The binder covered an acidic patch on N-acetyldiaminobutyrate dehydratase from Rhodobacterales. This surface consisted mostly of loops, where aspartates and a glutamate lay among serines, exposed backbone groups and a few hydrophobic side chains. All structures and outcomes described here were computed, and none was checked by experiment.

Target sequence: MPDTGLSPVTVIDSRFTRKPLPLVRGAGQAFAVLYPENGAEYRTFNVIELTPGDVTRDLSHAEECVYYIESGSGLIRDLSDDAPQDLVEGSMIHIGVGDSYRLEAGDAGMRLIGGCVPVDPALYDLTEEEGSPA

Starting binder sequence: DEERENETPEERRRRILRERMREIYPKYNRHLIRYKELKAEGDPEHAEEIASLRERIERLLAKAQIYVERDGSLLEEDGFGEMFDENLN

The predicted pose of the binder on its target:
Amino acid sequence: MPDTGLSPVTVIDSRFTRKPLPLVRGAGQAFAVLYPENGAEYRTFNVIELTPGDVTRDLSHAEECVYYIESGSGLIRDLSDDAPQDLVEGSMIHIGVGDSYRLEAGDAGMRLIGGCVPVDPALYDLTEEEGSPA
Amino acid sequence: DEERENETPEERRRRILRERMREIYPKYNRHLIRYKELKAEGDPEHAEEIASLRERIERLLAKAQIYVERDGSLLEEDGFGEMFDENLN
């Protein structure tokens, strides 16, 4: 069937279409599924997979960001106040523009899905932290 | 809220940025006051607290900078422009 470029619905298989994001301090991983290079100039969608005890790097975005806790538990820490809030399966995180935060996985690890809306392109240009701790 | 129903999208965006800046400002001031008190004392026993306060101040300033880049009129409100003039060294 010819692809006319007018399809109203597109399916992305995240096993094959994804971009690693250097967000995790630890054994876990993060990657983008819907992001600027695959045509999503406004909405983004990332997956963050934290193994037990992992944390993310310190993060802040130029756009609002939302994450849903798909499984596991942990906390989100507001880095401007060192103020943690607990996260459990089903928690929804709203990260306002410029909020500085870190995600910290609990004993079962934590998997979350979400992203910035609209896109913050700087997220997709991040490089590995220099001297990354384990 | 009937006033907010008559807002344009741009007016709403500007209002939200100002509200968020007003949430930042008292935290910034509280940290800055404590930071300056400890720096003036010069007691090396407070070095870790000084570093922590500096980091919190810098994160609040980075957030405020994003807001100002989106709406420069925020600098017209008393106190907001002065946030960016402080020397933390």

The helical, 89-residue binder met the target through its second and third helices. Each mutant was built from the best design so far, called the baseline, and compared with it. All substitutions were in the binder.

The first mutant combined Arg20Glu and Arg56Ala. Arg20, in helix 2, had grazed the target's Gly96 and Val97, while Arg56, in helix 3, had rested against its Ser80. With these swapped in, the binder ended up a weaker predicted partner. It could not be placed reliably on the target. Removing two positive charges and adding a negative one plausibly suited the acidic surface poorly.

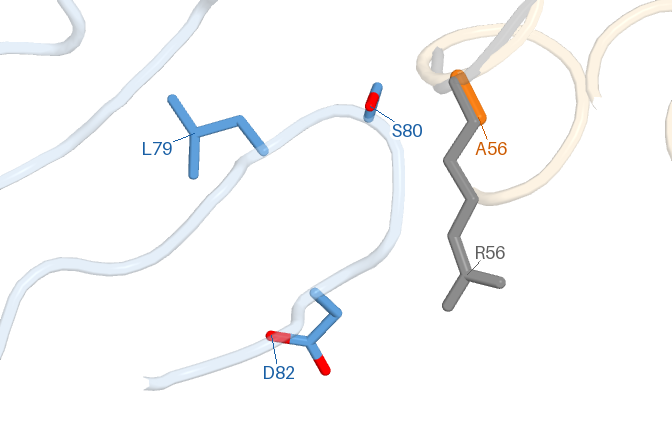
Arg56Ala is overlaid on the baseline pose near target Leu79, Ser80 and Asp82, with the old side chain gray, the new one orange and target residues blue. Throughout, dashed lines are the polar contacts of just the one model drawn; the text goes by what most predictions agree on, which may be fewer bonds.

Lys27Arg was next paired with Arg59Tyr. Lys27, in helix 2, had formed a salt bridge with target Asp81. Arg59, in helix 3, had lain against target Asp58, Leu79 and Ser100, forming a salt bridge with the aspartate and a hydrogen bond with the serine. In silico, the pair lowered affinity. The binding mode became uncertain. Arginine preserved the charge at 27, so the lost charge at 59 was one suspect, although side-chain shape could have mattered at either site.

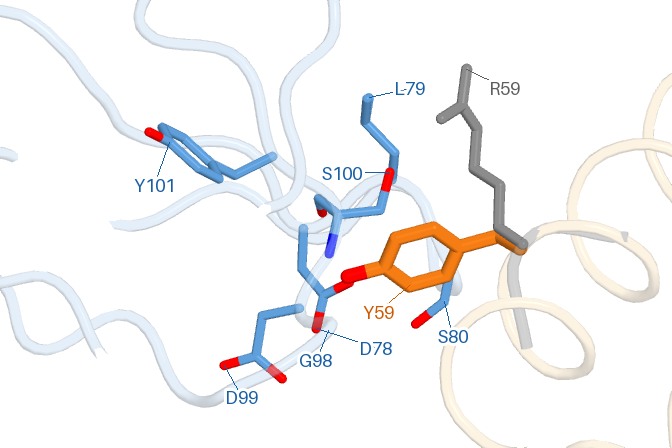
Arg59Tyr is overlaid on the baseline pose near target Leu79, Ser80 and Ser100.

Another mutant carried Arg59Phe and Ile66Leu, replacing the same arginine and a helix 3 residue that had brushed target His61, Val97 and Gly98. The net prediction was poorer binding. No dependable complex emerged. Phenylalanine could offer neither a salt bridge nor a side-chain hydrogen bond, and perhaps packed too poorly to compensate.

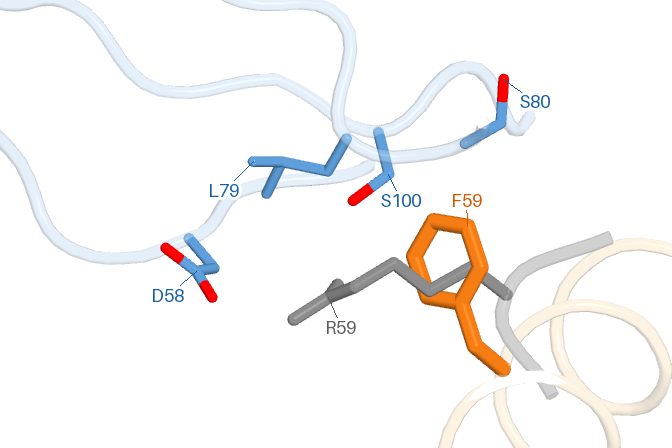
Arg59Phe is shown with target Asp58, Leu79, Ser80 and Ser100.

Arg20Ile and Arg59Tyr replaced the arginine near target Val97 and the one paired with target Asp58. Together they made a weaker predicted binder. Its position was unresolved, and reduced attraction to the acidic patch was a possible cause.

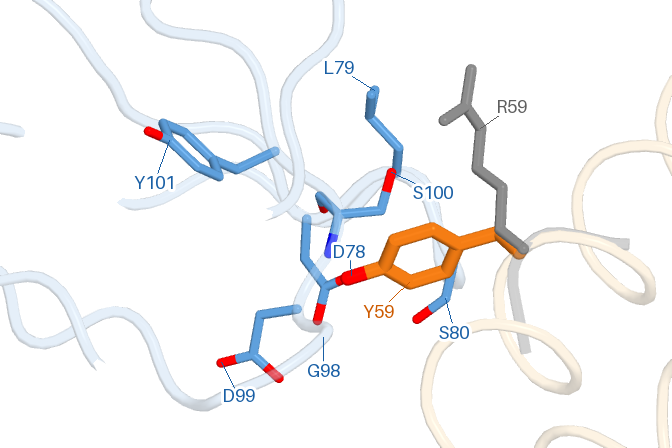
Arg59Tyr, from the mutant with Arg20Ile, is overlaid on the baseline pose near target Leu79 and Ser100.

Arg59Tyr was also combined with Arg70Tyr. Arg70, farther along helix 3, had formed a salt bridge with target Glu63 and a hydrogen bond to the backbone of target Ala62. Modelled affinity fell. No convincing pose was found, perhaps because neither tyrosine could pair with a carboxylate as arginine had. Tyr59 had now accompanied several losses, but had never been examined alone.

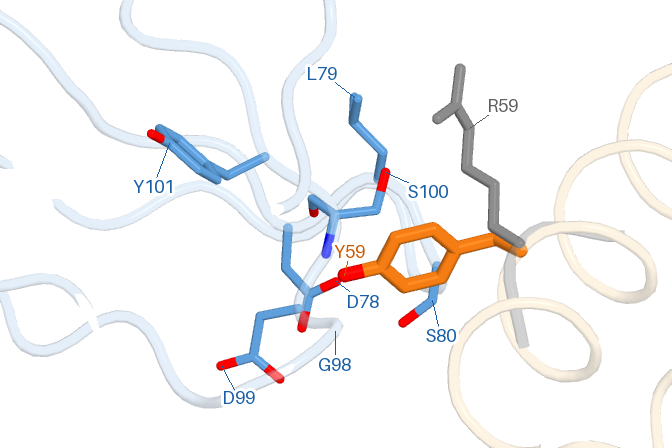
Arg59Tyr, from the mutant with Arg70Tyr, is overlaid on the baseline pose near target Leu79 and Ser100.

Pro26Ile and His31Leu both altered helix 2. Pro26 had made no lasting target contact, whereas His31 had hydrogen-bonded to the backbone of target Ser80. The computed result was poorer binding. The complex was ill defined. Leucine's side chain could not supply that hydrogen bond, and replacing the proline might also have reshaped the helix.

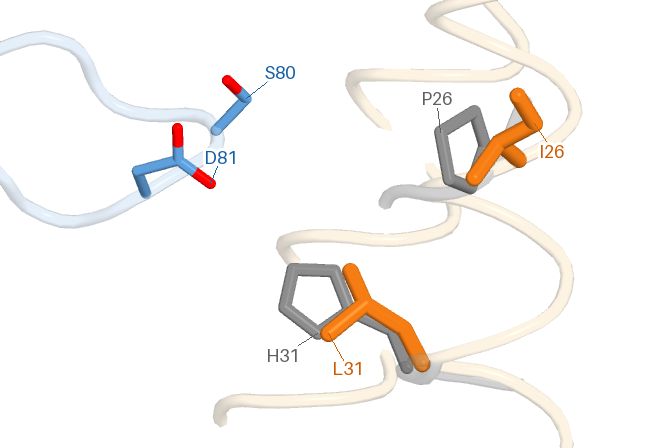
His31Leu and Pro26Ile are shown with target Ser80 and Asp81.

Glu55Gln and Tyr67Val came next, both in helix 3. Glu55 had sat near the like-charged target Asp58, and Tyr67 had lain against target Val97 while hydrogen-bonding to its backbone. The swaps left the binder with a weaker predicted grip. Its placement was doubtful. Any relief from charge repulsion was probably outweighed by losing the tyrosine's reach and hydroxyl group.

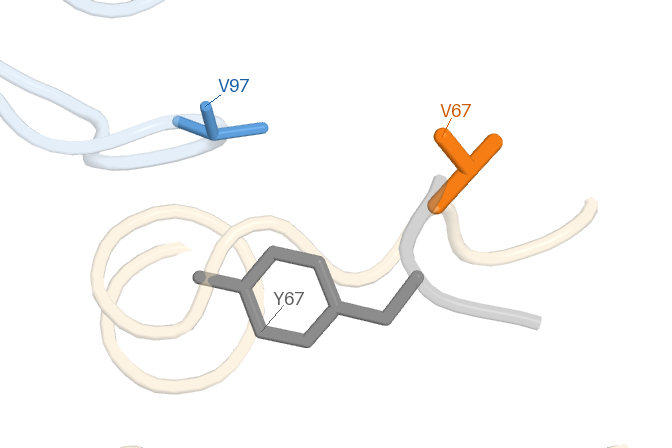
Tyr67Val is overlaid on the baseline pose beside target Val97.

His31Tyr and Lys63Glu replaced the histidine bonded to target Ser80 and a helix 3 lysine that had touched target Gly98 and formed a salt bridge with target Asp99. In the model, affinity declined. No pose could be trusted. Glutamate facing aspartate would turn attraction into repulsion, the likeliest explanation, though the larger ring at 31 might have contributed.

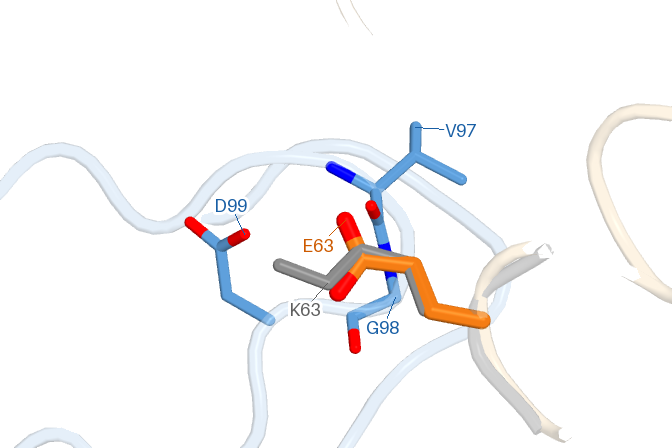
Lys63Glu is overlaid on the baseline pose near target Val97, Gly98 and Asp99.

Leu60Ala and Ile66Arg changed a helix 3 leucine resting on target Ser80 and the isoleucine at the edge of target His61, Val97 and Gly98. On balance, poorer binding was predicted. The mutant found no well-defined position. Alanine may have left a gap, or arginine may have crowded the loops; added positive charge was apparently not sufficient.

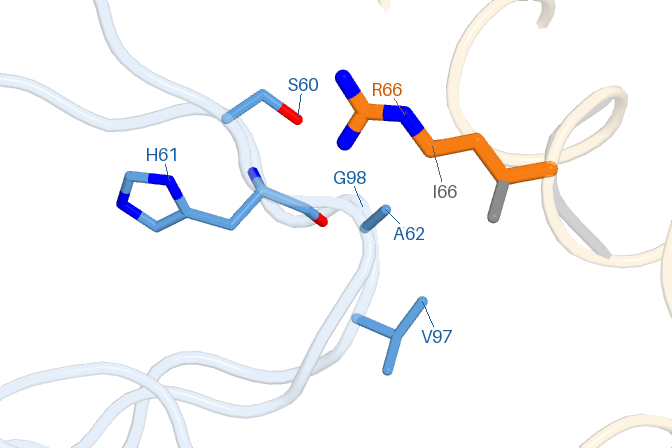
Ile66Arg is overlaid on the baseline pose near target His61, Val97 and Gly98.

Lys27Pro and Tyr67Arg replaced the binder's partners for target Asp81 and Val97. With these in place, it was expected to bind more weakly. The interface could not be modelled with confidence. Proline removed a positive charge and could have distorted helix 2, while arginine lacked the ring that had covered the valine.

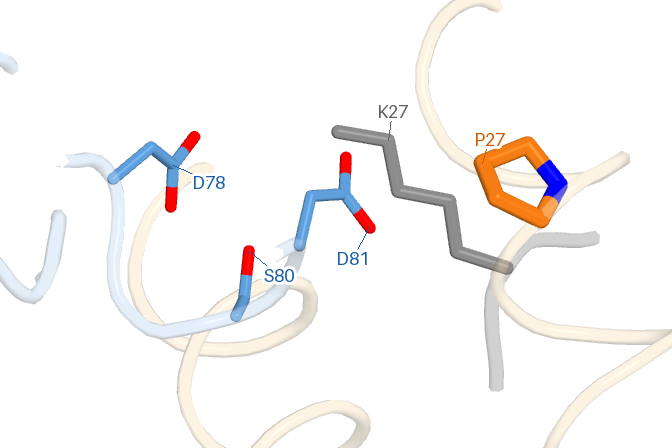
Lys27Pro is overlaid on the baseline pose near target Asp78, Ser80 and Asp81.

Lys27Thr and Arg56His changed neighbors of target Asp81 and Ser80, respectively. The calculation indicated lower affinity. The binding geometry was uncertain. Threonine and the largely neutral histidine were both shorter than their predecessors, and probably served this aspartate-rich stretch less well.

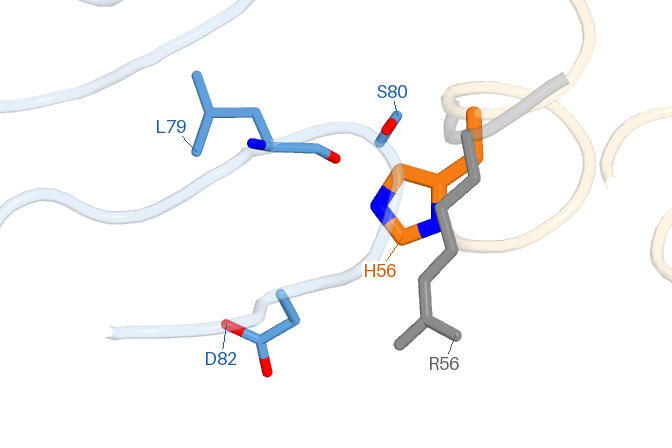
Arg56His is overlaid on the baseline pose near target Leu79, Ser80 and Asp82.

Arg56Lys was combined with Gln65Arg. Arg56 had leaned on target Ser80, and Gln65, also in helix 3, had made no persistent contact. The prediction was greatly improved binding, and this mutant became the baseline. Lys56 lay against target Ser80 and Asp81 and formed a salt bridge with Asp82. The binder's Lys27 also gained a salt bridge with target Asp78 and a hydrogen bond to Ser80. Lysine's slimmer tip may have let both side chains settle among the aspartates. Arg65 still had no steady partner, but its charge could have helped at a distance, so the credit belonged to the pair.

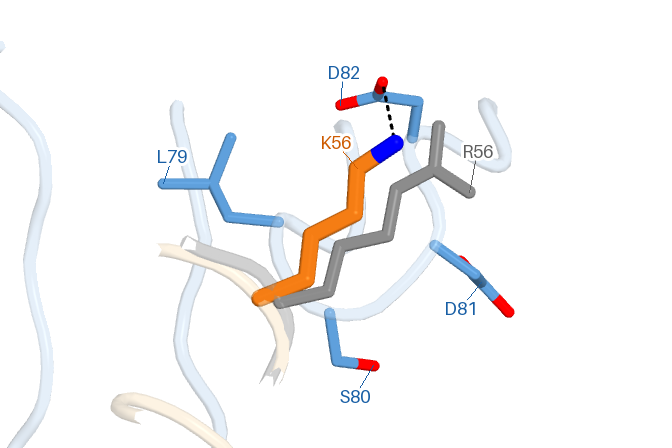
Arg56Lys is shown with target Leu79, Ser80, Asp81 and Asp82.

Arg20Tyr and Leu60Ile were introduced into this baseline, in which Arg20 had formed a salt bridge with target Asp99 and Leu60 still met target Ser80. The swaps produced a much weaker predicted binder. It had no reliable pose. Losing the charge at 20 seemed a likelier cause than exchanging leucine for its isomer.

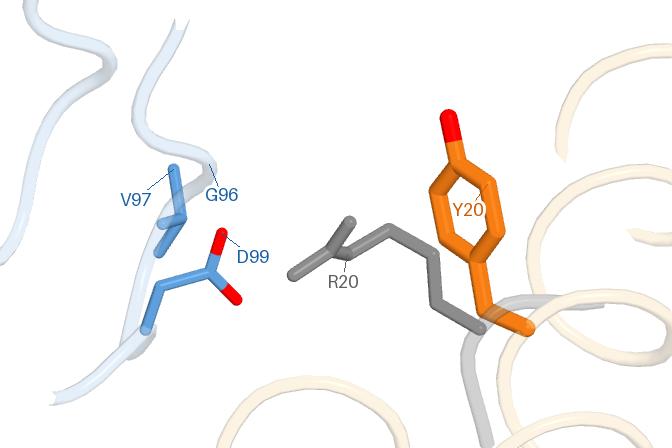
Arg20Tyr is shown with target Gly96, Val97 and Asp99.

Asp1Gly accompanied Arg59Trp. The terminal Asp1 had no regular target contact, while Arg59 had retained its salt bridge with target Asp58 and its packing against Leu79 and Ser100. In silico, affinity dropped. Trp59 spread across target Asp58, Ser60, Leu79 and Ser100, without the salt bridge. Elsewhere, binder Arg20 lost its pairing with target Asp99, and Tyr67 lost its packing and hydrogen bond with target Val97. Those losses may have outweighed the broader coverage, though their origin was unclear.

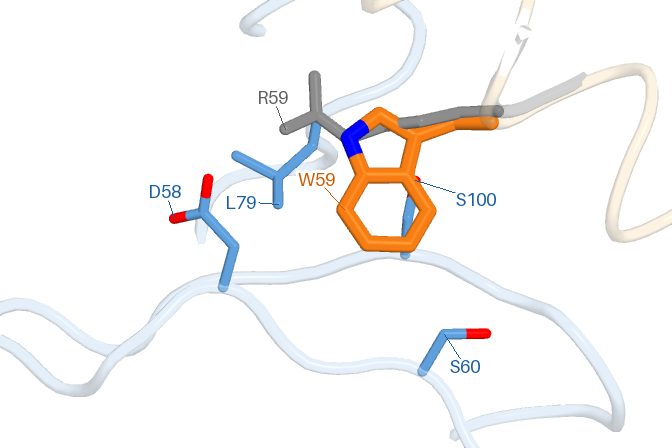
Arg59Trp, from the mutant with Asp1Gly, is shown with target Asp58, Ser60, Leu79 and Ser100.

Arg22Tyr was then paired with Arg59Trp, replacing a helix 2 arginine with no stable target contact along with the partner of target Asp58. The computed verdict was much poorer binding. No credible complex formed. Removing two positive charges or disturbing the binder's fold might have been responsible, but the contacts did not settle the matter.

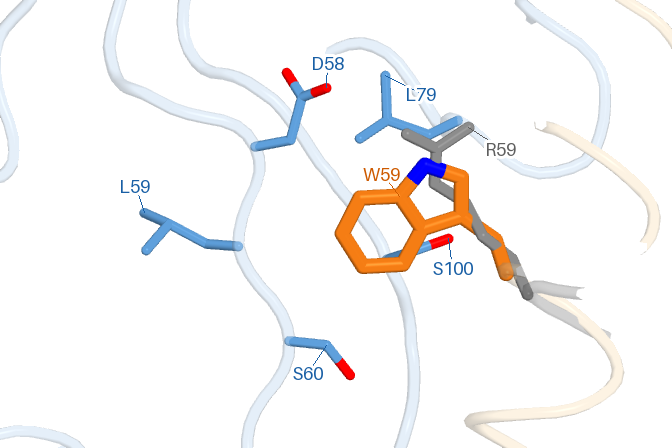
Arg59Trp, from the mutant with Arg22Tyr, is shown with target Asp58, Ser60, Leu79 and Ser100.

Arg59Thr and Leu60Asn changed adjacent residues that had covered target Asp58, Leu79, Ser100 and Ser80. Swapping them in weakened predicted binding sharply. The pose was again indeterminate. Small polar side chains probably left too little surface to pack against these loops.

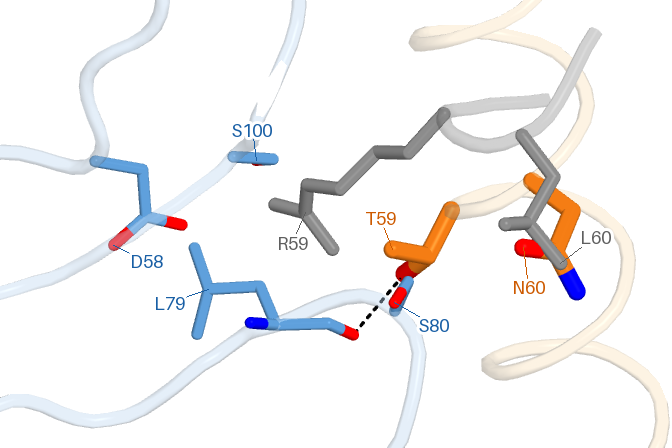
Arg59Thr and Leu60Asn are shown with target Asp58, Leu79, Ser80 and Ser100.

Ile24Thr was tried with Arg59Trp. Ile24, in helix 2, had no sustained target contact, and Arg59 had been paired with target Asp58. Modelled affinity rose, and both substitutions entered the baseline. Trp59 again covered target Asp58, Ser60, Leu79 and Ser100. Binder Arg70 lost a contact with target Val97, but Tyr67 kept its hold there. The broad indole ring apparently could stand in for the salt bridge when the rest of the interface largely held. Thr24 had no steady partner, so the contacts did not explain why tryptophan fared better in its company.

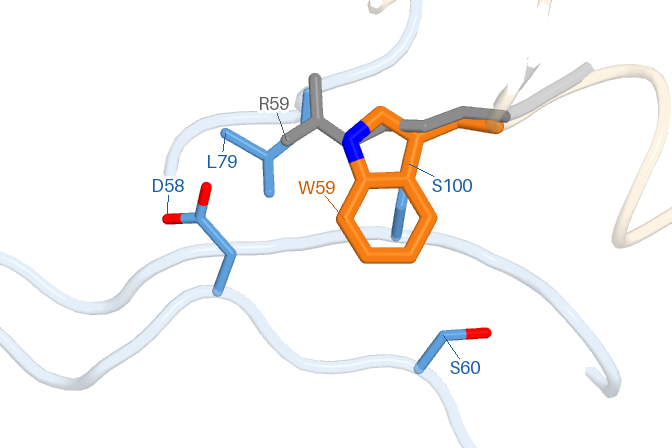
Arg59Trp, from the mutant with Ile24Thr, is shown with target Asp58, Ser60, Leu79 and Ser100.

Leu60Ile was combined with Gly72Pro. Leu60 had rested on target Ser80, and Gly72, in helix 4, had made no consistent contact. The predicted result was improved binding, and both were kept. Ile60 met the same serine, and Pro72 gained no partner. Proline may have stiffened the backbone, or isoleucine may have fitted better beside Trp59, but the contacts revealed no cause. Isoleucine was evidently tolerated here, which strengthened the suspicion that Arg20Tyr had driven the earlier loss.

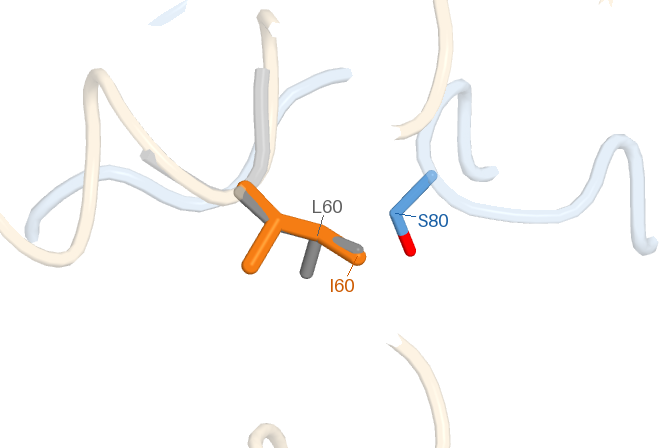
Leu60Ile is shown beside target Ser80.

This mutant was the best overall, carrying Ile24Thr, Arg56Lys, Arg59Trp, Leu60Ile, Gln65Arg and Gly72Pro. Its interface was modelled with confidence, and its predicted binding far exceeded that of the starting design.

Final binder sequence: DEERENETPEERRRRILRERMRETYPKYNRHLIRYKELKAEGDPEHAEEIASLREKIEWILAKARIYVERDPSLLEEDGFGEMFDENLN

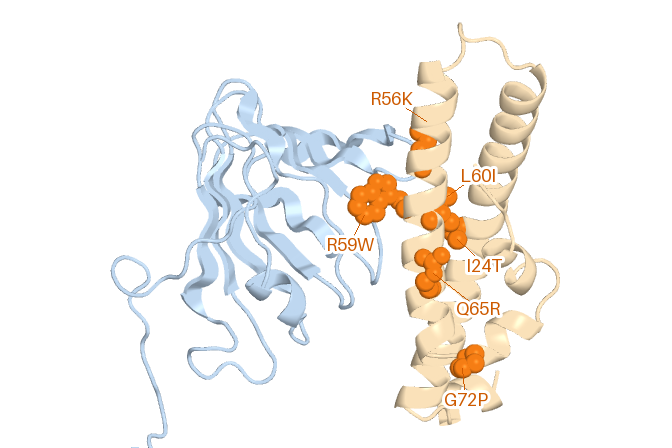
The final complex is shown with the target pale blue, the binder pale orange and the side chains that differ from the start as orange spheres.

The predictions favored long, positive side chains facing the target's carboxylates: binder Lys27 with Asp78 and Asp81, Lys56 with Asp82, Lys63 with Asp99, and Arg70 with Glu63. They also favored side chains that hydrogen-bonded to the target's loop backbone, namely His31 to Ser80, Tyr67 to Val97 and Arg70 to Ala62. Between these anchors, the preferred design placed a broad tryptophan at 59 over target Asp58, Ser60, Leu79 and Ser100, and a bulky aliphatic residue at 60 against target Ser80.

The predictions argued against acidic residues facing this patch, removing the arginine at 20, shortening the side chains at 27, 56, 59, 60 or 67, and replacing His31. Tyrosine and phenylalanine at 59 appeared only in poorer mutants, and even tryptophan helped in just one pairing. Because every mutant carried two substitutions, these preferences were best supported as a combination.